A nanobody against a Bacteroidota toxin

The surface this nanobody covered was a mostly helical face of a toxin from Bacteroidota, with aromatic and acidic side chains on the helices and a short strand alongside. Every structure and outcome here was computed, with the verdicts on binding drawn from predicted interfaces and never measured.

The target sequence was: MANYKLTNKAVEDLSKIWNNTFEVWSEKQADKYYNELIYNCEEIGENPELGKNYEGISKQLLGMKANRHIIFYRTESENYVEITRILHERMDLKTRIKK

The starting binder was: QVQLQESGGGLVQAGGSLRLSCAASGNISLLNAMGWYRQAPGKEREFVAGINQGGSTKYADSVKGRFTISRDNAKNTVYLQMNSLKPEDTAVYYCAVVIIVRNTRPPLRRYWGQGTQVTVSS

The predicted pose of the binder on its target:
């Protein structure tokens, strides 16, 4: 039902988040937090208007806060969502996204 | 598809040592983490040790100081050096991996080995 895809950079972001959560907390917490992020990606795919406008950073960019991270995305022409980045809320978002 | 090849289990006297290994192969983009779980008869599967992509390690309290996990990234292989073994360590030991598989949803996948028996006799 919900249609979304993750860019290669977004997949790498998820991997880094999982690894960092493992390092700081545990494998169990890494799995839990990863599943929360995936759940939010699915919610975005079903209801893309949930996110906030981040066009000050990049054209047509939307973002939805999920715990301590922001899931960045754009709506595609086929009514699909492309998840472009998943970044910690305290990161320098402009620098990380301008690529 | 991902394949896990476990080895190194067996029968050993209390106080002895064993070294388990697990090699991962197949459709793998990135080995995010590798580790070991164990399950004794009548008990739930429990975490033993894990090592992530960056080499950070975690251990269950019951094995700290006796077990050492390491990985060889060139061979996609994880090792568990088990020293000072106790009868309470008797269990089936399962290799587990967390990998990235691109072009799937979700991209992170967990795979389990078939298990290898470790028996520690008194």

Numbering runs sequentially along each chain, with no antibody scheme, and three-letter residue names belong to the target unless marked as the binder's. At the start, the binder's CDR1 loop lay against Ser15, Trp18 and Asn19, CDR2 met Asn19, Phe22 and Glu23, and CDR3 reached from Tyr4 across to Glu27, Asp31 and Tyr34. This design was the initial baseline, the running best from which each candidate was made and against which it was judged.

The first candidate changed asparagine 32 to arginine in CDR1 and isoleucine 100 to leucine in CDR3. The asparagine had hydrogen-bonded to Ser15 and Asn19 and touched Trp18, while the isoleucine rested on Ser15. Predicted binding stayed about the same. The arginine kept only the Ser15 bond and the leucine added Val11, so losses and gains may have cancelled.

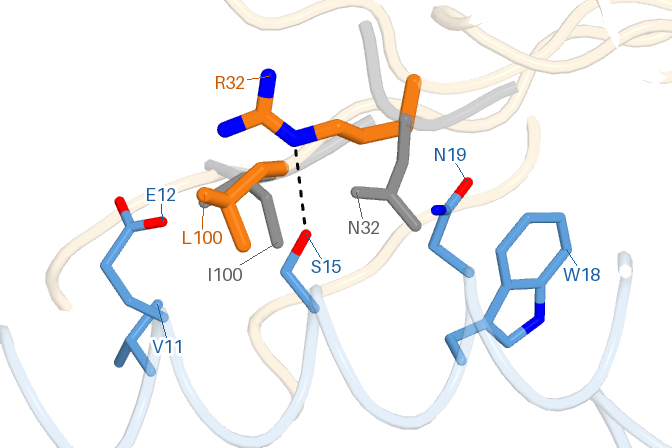
Asparagine 32 to arginine and isoleucine 100 to leucine near Val11, Ser15 and Trp18, with old side chains gray, new ones orange and target residues blue. These views use one predicted model apiece and draw its polar contacts as dashes; some don't hold up in repeat predictions, and the text doesn't count them.

Next came glutamine 53 to serine in CDR2 and arginine 105 to glycine in CDR3. The old residues had hydrogen-bonded to Asn19 and the Tyr4 backbone, respectively. The pair made no real difference to predicted binding. Serine still reached Asn19 and glycine bonded to Tyr4 through its own backbone, suggesting that neither long side chain was needed.

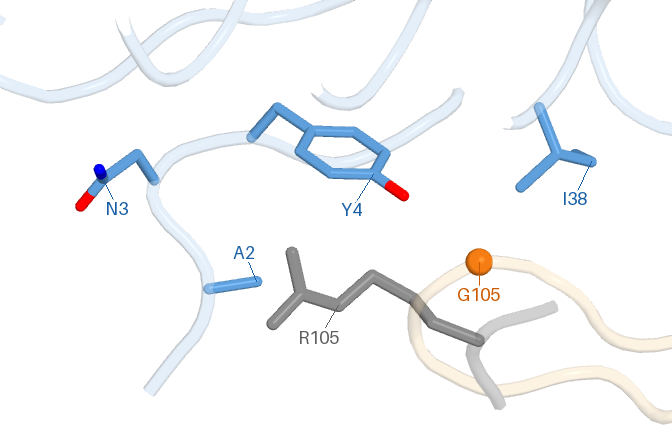
Arginine 105 to glycine beside Asn3 and Tyr4.

Within CDR3, valine 98 to isoleucine and isoleucine 100 to leucine altered residues lying on Trp18 and Ser15. Binding was predicted to hold level. Position 98 stayed on Trp18 while position 100 shifted to Val11, apparently trading one modest contact for another.

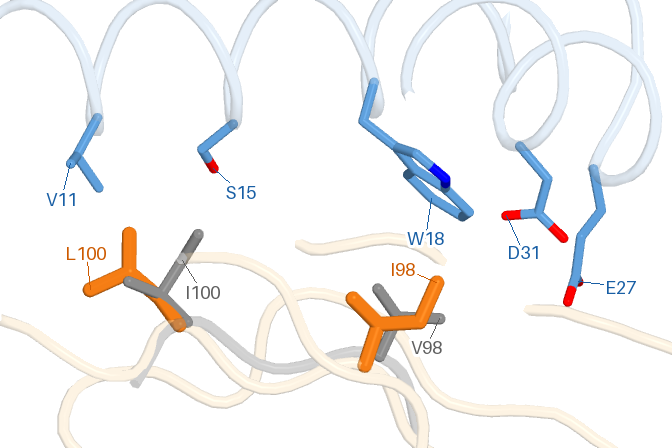
Valine 98 to isoleucine and isoleucine 100 to leucine near Val11, Ser15 and Trp18.

Another candidate combined isoleucine 51 to glycine in CDR2 with proline 107 to glycine in CDR3. The isoleucine had grazed Phe22, and the proline had sat against Leu6. This was predicted to weaken binding greatly. Glycine 51 made no lasting contact, and glycine 107 only brushed Tyr34. The glycines may have loosened the loops or removed internal support.

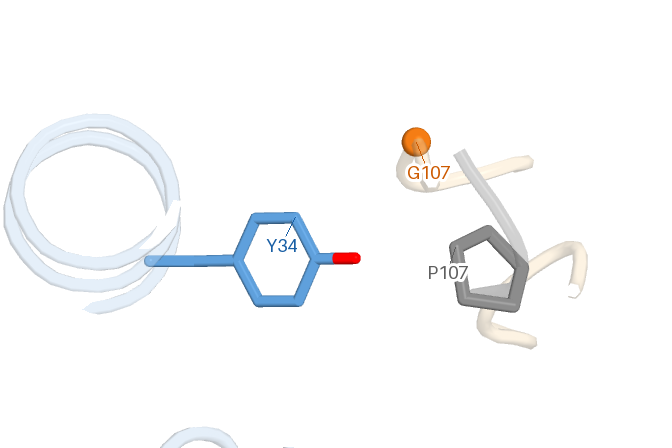
Proline 107 to glycine near Tyr34, with the old binder laid onto the new pose.

Asparagine 32 to leucine was then paired with proline 107 to lysine. The asparagine had met Ser15, Trp18 and Asn19, and the proline Leu6. Together they were predicted to strengthen binding, and both entered the baseline. Leucine gave up the hydrogen bonds but stayed against Ser15 and Trp18, while lysine hardly reached Tyr34. A nonpolar neighbour plausibly suited the tryptophan ring, though neither swap was tested alone.

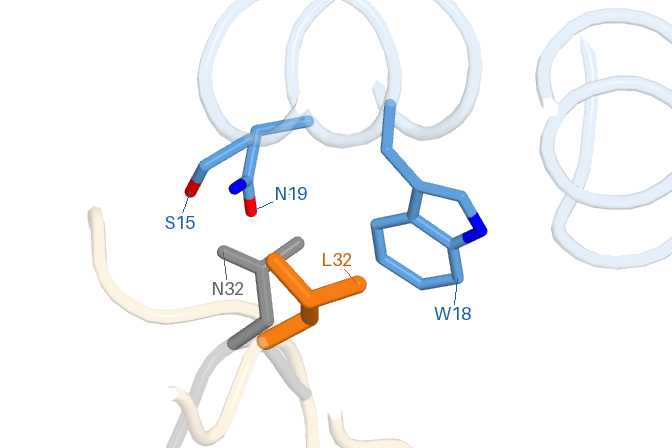
Asparagine 32 to leucine beside Ser15, Trp18 and Asn19.

From there, leucine 32 to phenylalanine and valine 98 to leucine enlarged two residues that touched Trp18. Predicted binding weakened sharply. Both still met Trp18 and the phenylalanine also reached Tyr34, but the binder's Ile100 left Ser15. The added bulk may have crowded this patch.

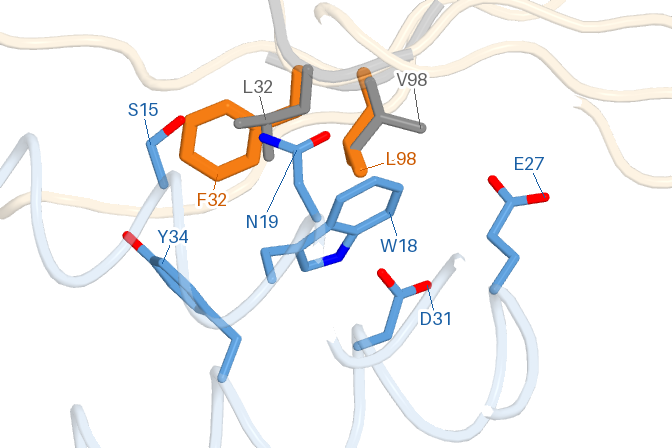
Leucine 32 to phenylalanine and valine 98 to leucine around Ser15, Trp18 and Tyr34.

In CDR3, arginine 102 to lysine came with arginine 110 to asparagine. The former arginine had hydrogen-bonded to Asn8 and the Leu6 backbone, and the latter had formed salt bridges with Glu27 and Asp31. These swaps were predicted to weaken binding. Both replacements made only glancing contacts, probably lacking the reach and broad hydrogen-bonding end of arginine.

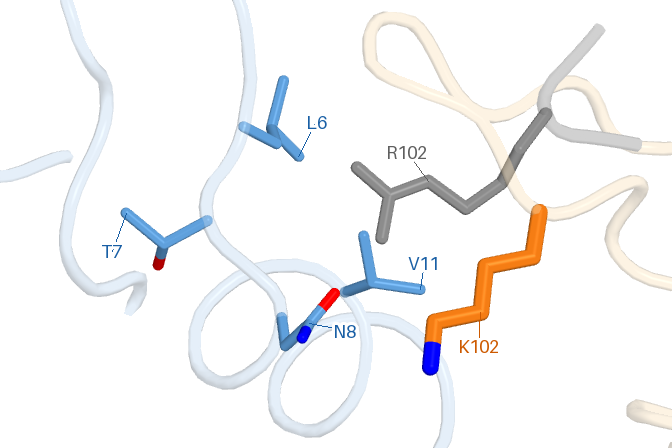
Arginine 102 to lysine near Leu6, Asn8 and Val11.

The next swaps were glycine 50 to aspartate in CDR2 and leucine 108 to phenylalanine in CDR3. The glycine had skimmed Phe22, and the leucine had nestled among Trp18, Asp31 and Tyr34. Much weaker binding was predicted. Phenylalanine kept those partners, while aspartate met Phe22 and came close to Glu27. Charge repulsion, crowding or both could have been responsible.

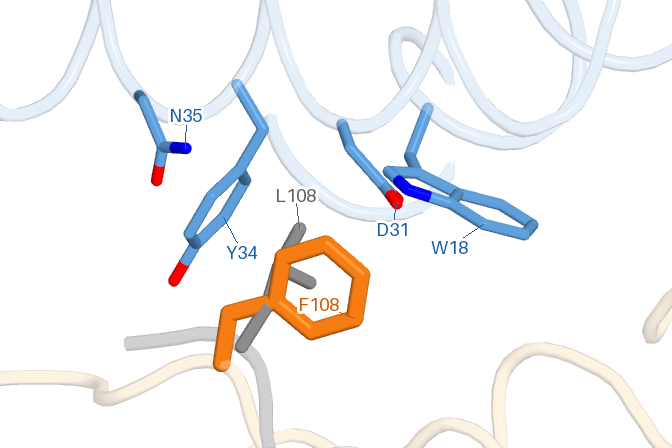
Leucine 108 to phenylalanine among Trp18, Asp31 and Tyr34.

Glycine 54 to arginine in CDR2 accompanied arginine 105 to glycine. Position 54 had lacked a stable partner, while the old arginine leaned on Tyr4. The candidate was predicted to strengthen binding and became the baseline. The new arginine hydrogen-bonded to Asn20 and formed a salt bridge with Glu23, and the new glycine's backbone bonded to Tyr4. Since the swap at 105 had appeared in a neutral pair, the added charge pairing seemed the likelier contributor.

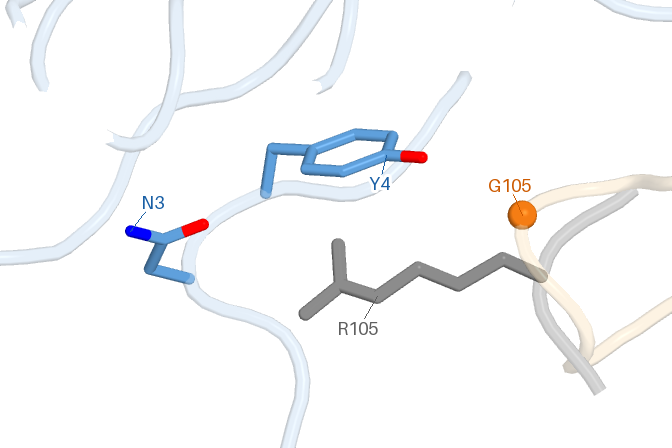
Arginine 105 to glycine next to Asn3 and Tyr4.

Glycine 50 to tyrosine and serine 56 to tyrosine put rings into CDR2, where the glycine had brushed Phe22 and the serine had touched Glu23. A large weakening of binding was predicted. The tyrosines hydrogen-bonded to Glu27 and the Glu23 backbone, yet CDR3 lost contacts with Tyr4 and Leu14. Making room for the rings may have shifted the binder.

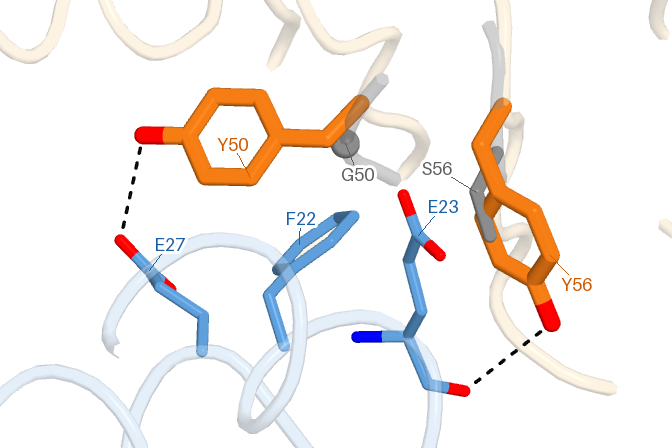
Glycine 50 to tyrosine and serine 56 to tyrosine near Phe22, Glu23 and Glu27.

Alanine 33 to proline in CDR1 and serine 56 to aspartate replaced small residues lying against Trp18 and Glu23. Predicted binding weakened severely. No reliable pose emerged, so new contacts could not be read. Proline might have distorted the backbone, and aspartate might have repelled Glu23.

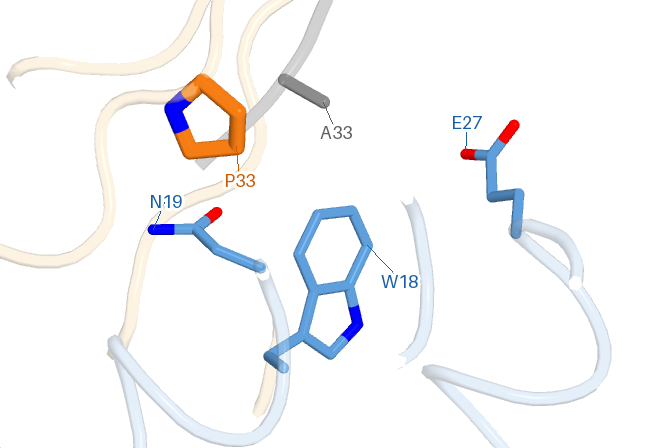
Alanine 33 to proline with Trp18, Asn19 and Glu27.

In CDR2, asparagine 52 to lysine was tried with arginine 54 to glutamate. The asparagine had hydrogen-bonded to Asn19 and Glu23 and touched Phe22, and the arginine had held Asn20 and Glu23. The pair was predicted to weaken binding greatly. Lysine formed a salt bridge with Glu23, but glutamate found no steady partner. The new bridge apparently could not replace the lost network, particularly with an added acid near Glu23.

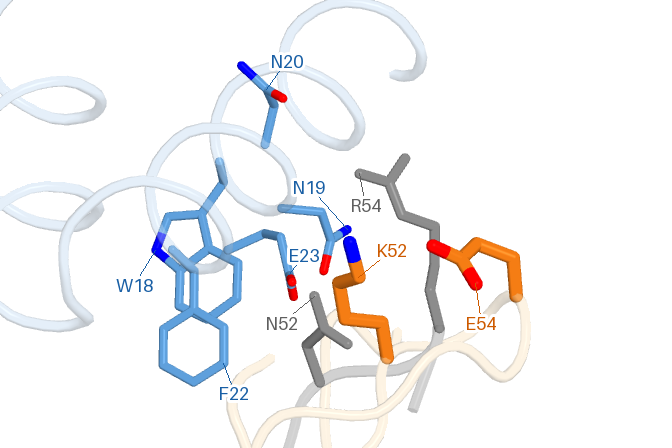
Asparagine 52 to lysine and arginine 54 to glutamate near Asn19, Asn20, Phe22 and Glu23.

Proline 106 to histidine and arginine 110 to isoleucine followed in CDR3. The proline had touched Leu6 and Leu14, with a backbone bond to Tyr34, and the arginine had bridged Glu27 and Asp31. Binding was predicted to weaken. Histidine kept Leu6 and Tyr34 and traded Leu14 for Val11, while isoleucine merely grazed Asp31. Depriving the acids of a polar partner was a likely cost.

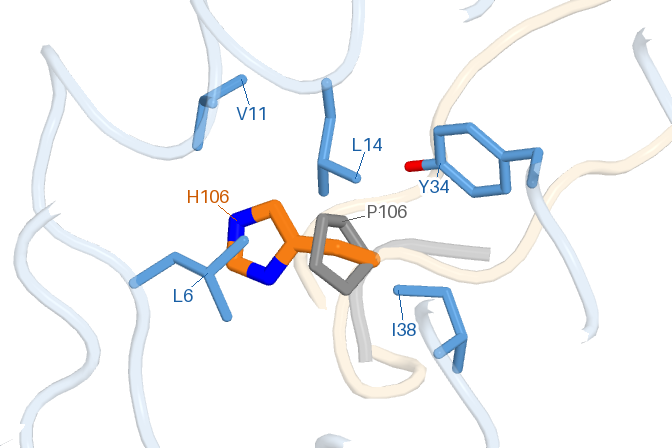
Proline 106 to histidine among Leu6, Val11, Leu14 and Tyr34.

Leucine 32 to valine and arginine 54 to asparagine shortened the residue on Ser15 and Trp18 and the one holding Asn20 and Glu23. The prediction was for weaker binding. Valine retained only Trp18, and asparagine only a hydrogen bond to Glu23, so lost reach at either site could have mattered.

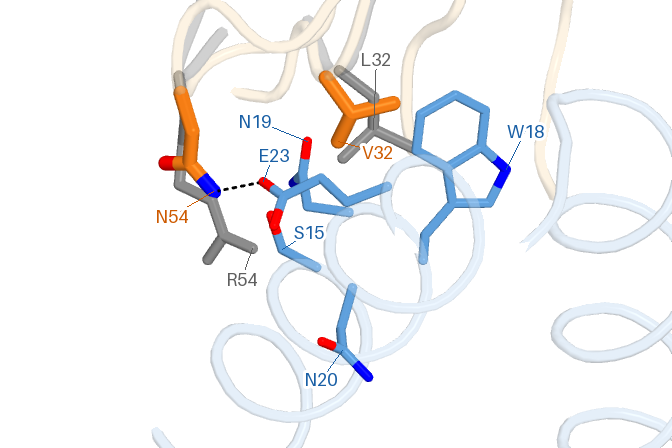
Leucine 32 to valine and arginine 54 to asparagine near Ser15, Trp18, Asn20 and Glu23.

Arginine 54 to proline and valine 98 to leucine changed that same partner of Asn20 and Glu23, along with a neighbour of Trp18. Predicted binding was essentially unchanged. Proline settled against Asn19, and leucine stayed on Trp18. The new packing may have offset the lost salt bridge, and the tolerated leucine cast suspicion on the phenylalanine at 32 that had accompanied it earlier.

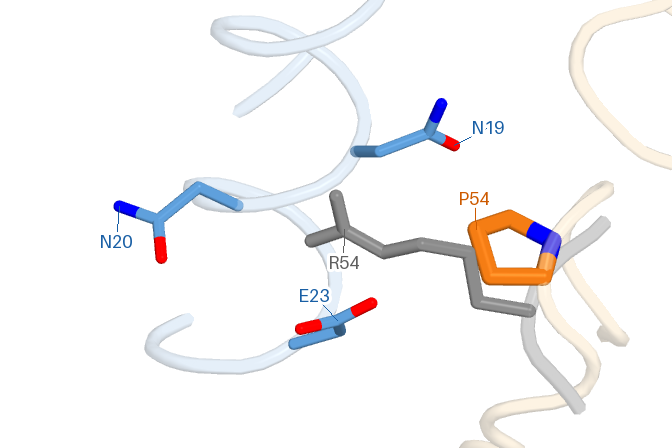
Arginine 54 to proline beside Asn19, Asn20 and Glu23.

Then came asparagine 52 to arginine and leucine 108 to isoleucine. The asparagine had engaged Asn19, Phe22 and Glu23, and the leucine Trp18, Asp31 and Tyr34. Binding was predicted to weaken sharply. The new arginine paired with Glu23, while the binder's Arg54 lost both its partners, perhaps through competition. Isoleucine also lost Asp31, so either swap could have contributed.

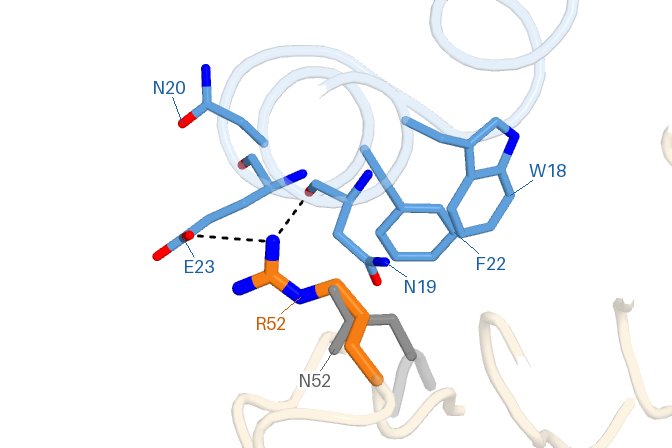
Asparagine 52 to arginine near Asn19, Asn20, Phe22 and Glu23.

Isoleucine 51 to methionine, at the fringe of Phe22, was combined with proline 106 to histidine, where the proline met Leu6, Leu14 and Tyr34. Predicted binding scarcely moved. Methionine remained marginal, and histidine again touched Leu6 and Val11 and kept the backbone bond to Tyr34. This suggested that the earlier loss with this histidine had come mainly from position 110.

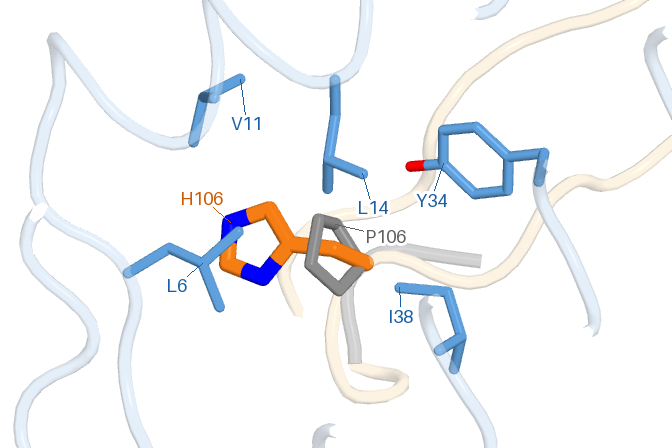
Proline 106 to histidine beside Leu6, Val11, Leu14 and Tyr34.

Isoleucine 100 to leucine and arginine 110 to lysine replaced a residue resting on Ser15 and Tyr34 and the one bridging Glu27 and Asp31. Far weaker binding was predicted. Leucine lost Ser15 and the binder's Gly105 lost its Tyr4 bond, but lysine kept both salt bridges. These contacts did not readily explain so large a drop. As the leucine had been tolerated in earlier backgrounds, charge alone may have been insufficient at 110.

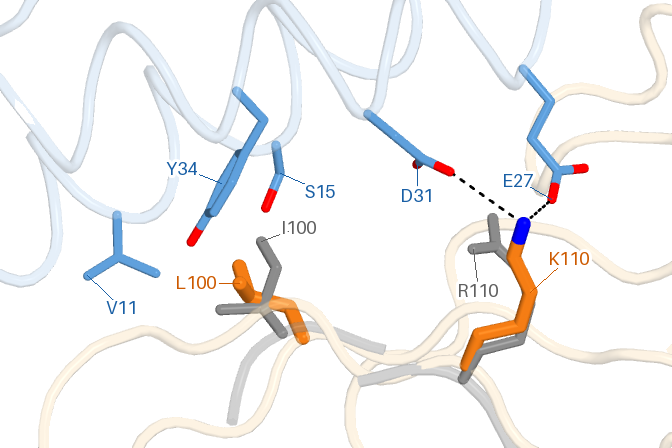
Isoleucine 100 to leucine and arginine 110 to lysine near Ser15, Glu27, Asp31 and Tyr34.

Proline 106 to glycine was paired with arginine 110 to tyrosine. The proline had contacted Leu6, Leu14 and Tyr34, and the arginine Glu27 and Asp31. This was predicted to strengthen binding, and both swaps were kept. Glycine retained just the backbone bond to Tyr34, while tyrosine lay against both acids and hydrogen-bonded to them. Elsewhere, the binder's Leu30 gained Val11 and its Arg102 regained the Leu6 backbone. A flat hydrogen-bond donor at 110, a more flexible loop, or both may have improved the fit.

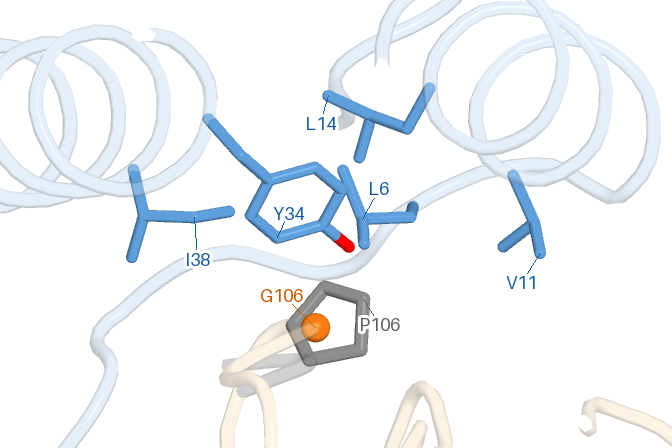
Proline 106 to glycine near Leu6, Leu14 and Tyr34.

That candidate was the best overall, with a confidently modelled interface and much stronger predicted binding than the start. It carried asparagine 32 to leucine, glycine 54 to arginine, arginine 105 to glycine, proline 106 to glycine, proline 107 to lysine and arginine 110 to tyrosine.

Its sequence was: QVQLQESGGGLVQAGGSLRLSCAASGNISLLLAMGWYRQAPGKEREFVAGINQRGSTKYADSVKGRFTISRDNAKNTVYLQMNSLKPEDTAVYYCAVVIIVRNTGGKLRYYWGQGTQVTVSS

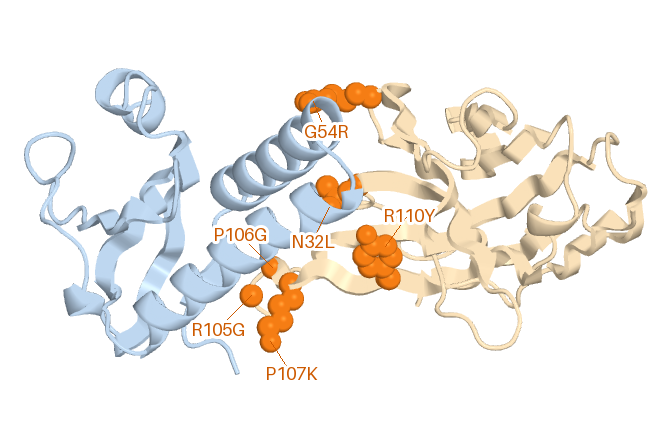
The whole final complex, with the target pale blue, the binder pale orange and side chains that differ from the start as orange spheres.

For this target, the predictions favored moderately sized nonpolar side chains around Trp18, supplied by the binder's Leu32, Ala33, Val98 and Leu108, with its Ile100 nearby. Toward Asn19, Asn20 and Glu23, they favored a compact asparagine at 52 and arginine at 54, although proline at 54 was tolerated. Facing Glu27 and Asp31, position 110 did best with a long side chain that had a flat group and could donate hydrogen bonds, as tyrosine and arginine do. The binder's Arg102 reached Asn8 and Leu6, glycines at 105 and 106 sufficed for backbone bonds to Tyr4 and Tyr34, and its Lys107 paired with Glu42 in the final model.

Because swaps came in pairs, the warnings remained inferences. The predictions went against candidates with an aromatic ring at 32 or 108, bulky or acidic residues at 50 and 56, glutamate at 54, long positive side chains at 52, proline at 33, or glycines at both 51 and 107. They also disfavored asparagine, isoleucine and lysine at 110, where shape and hydrogen bonding seemed to count for more than charge alone.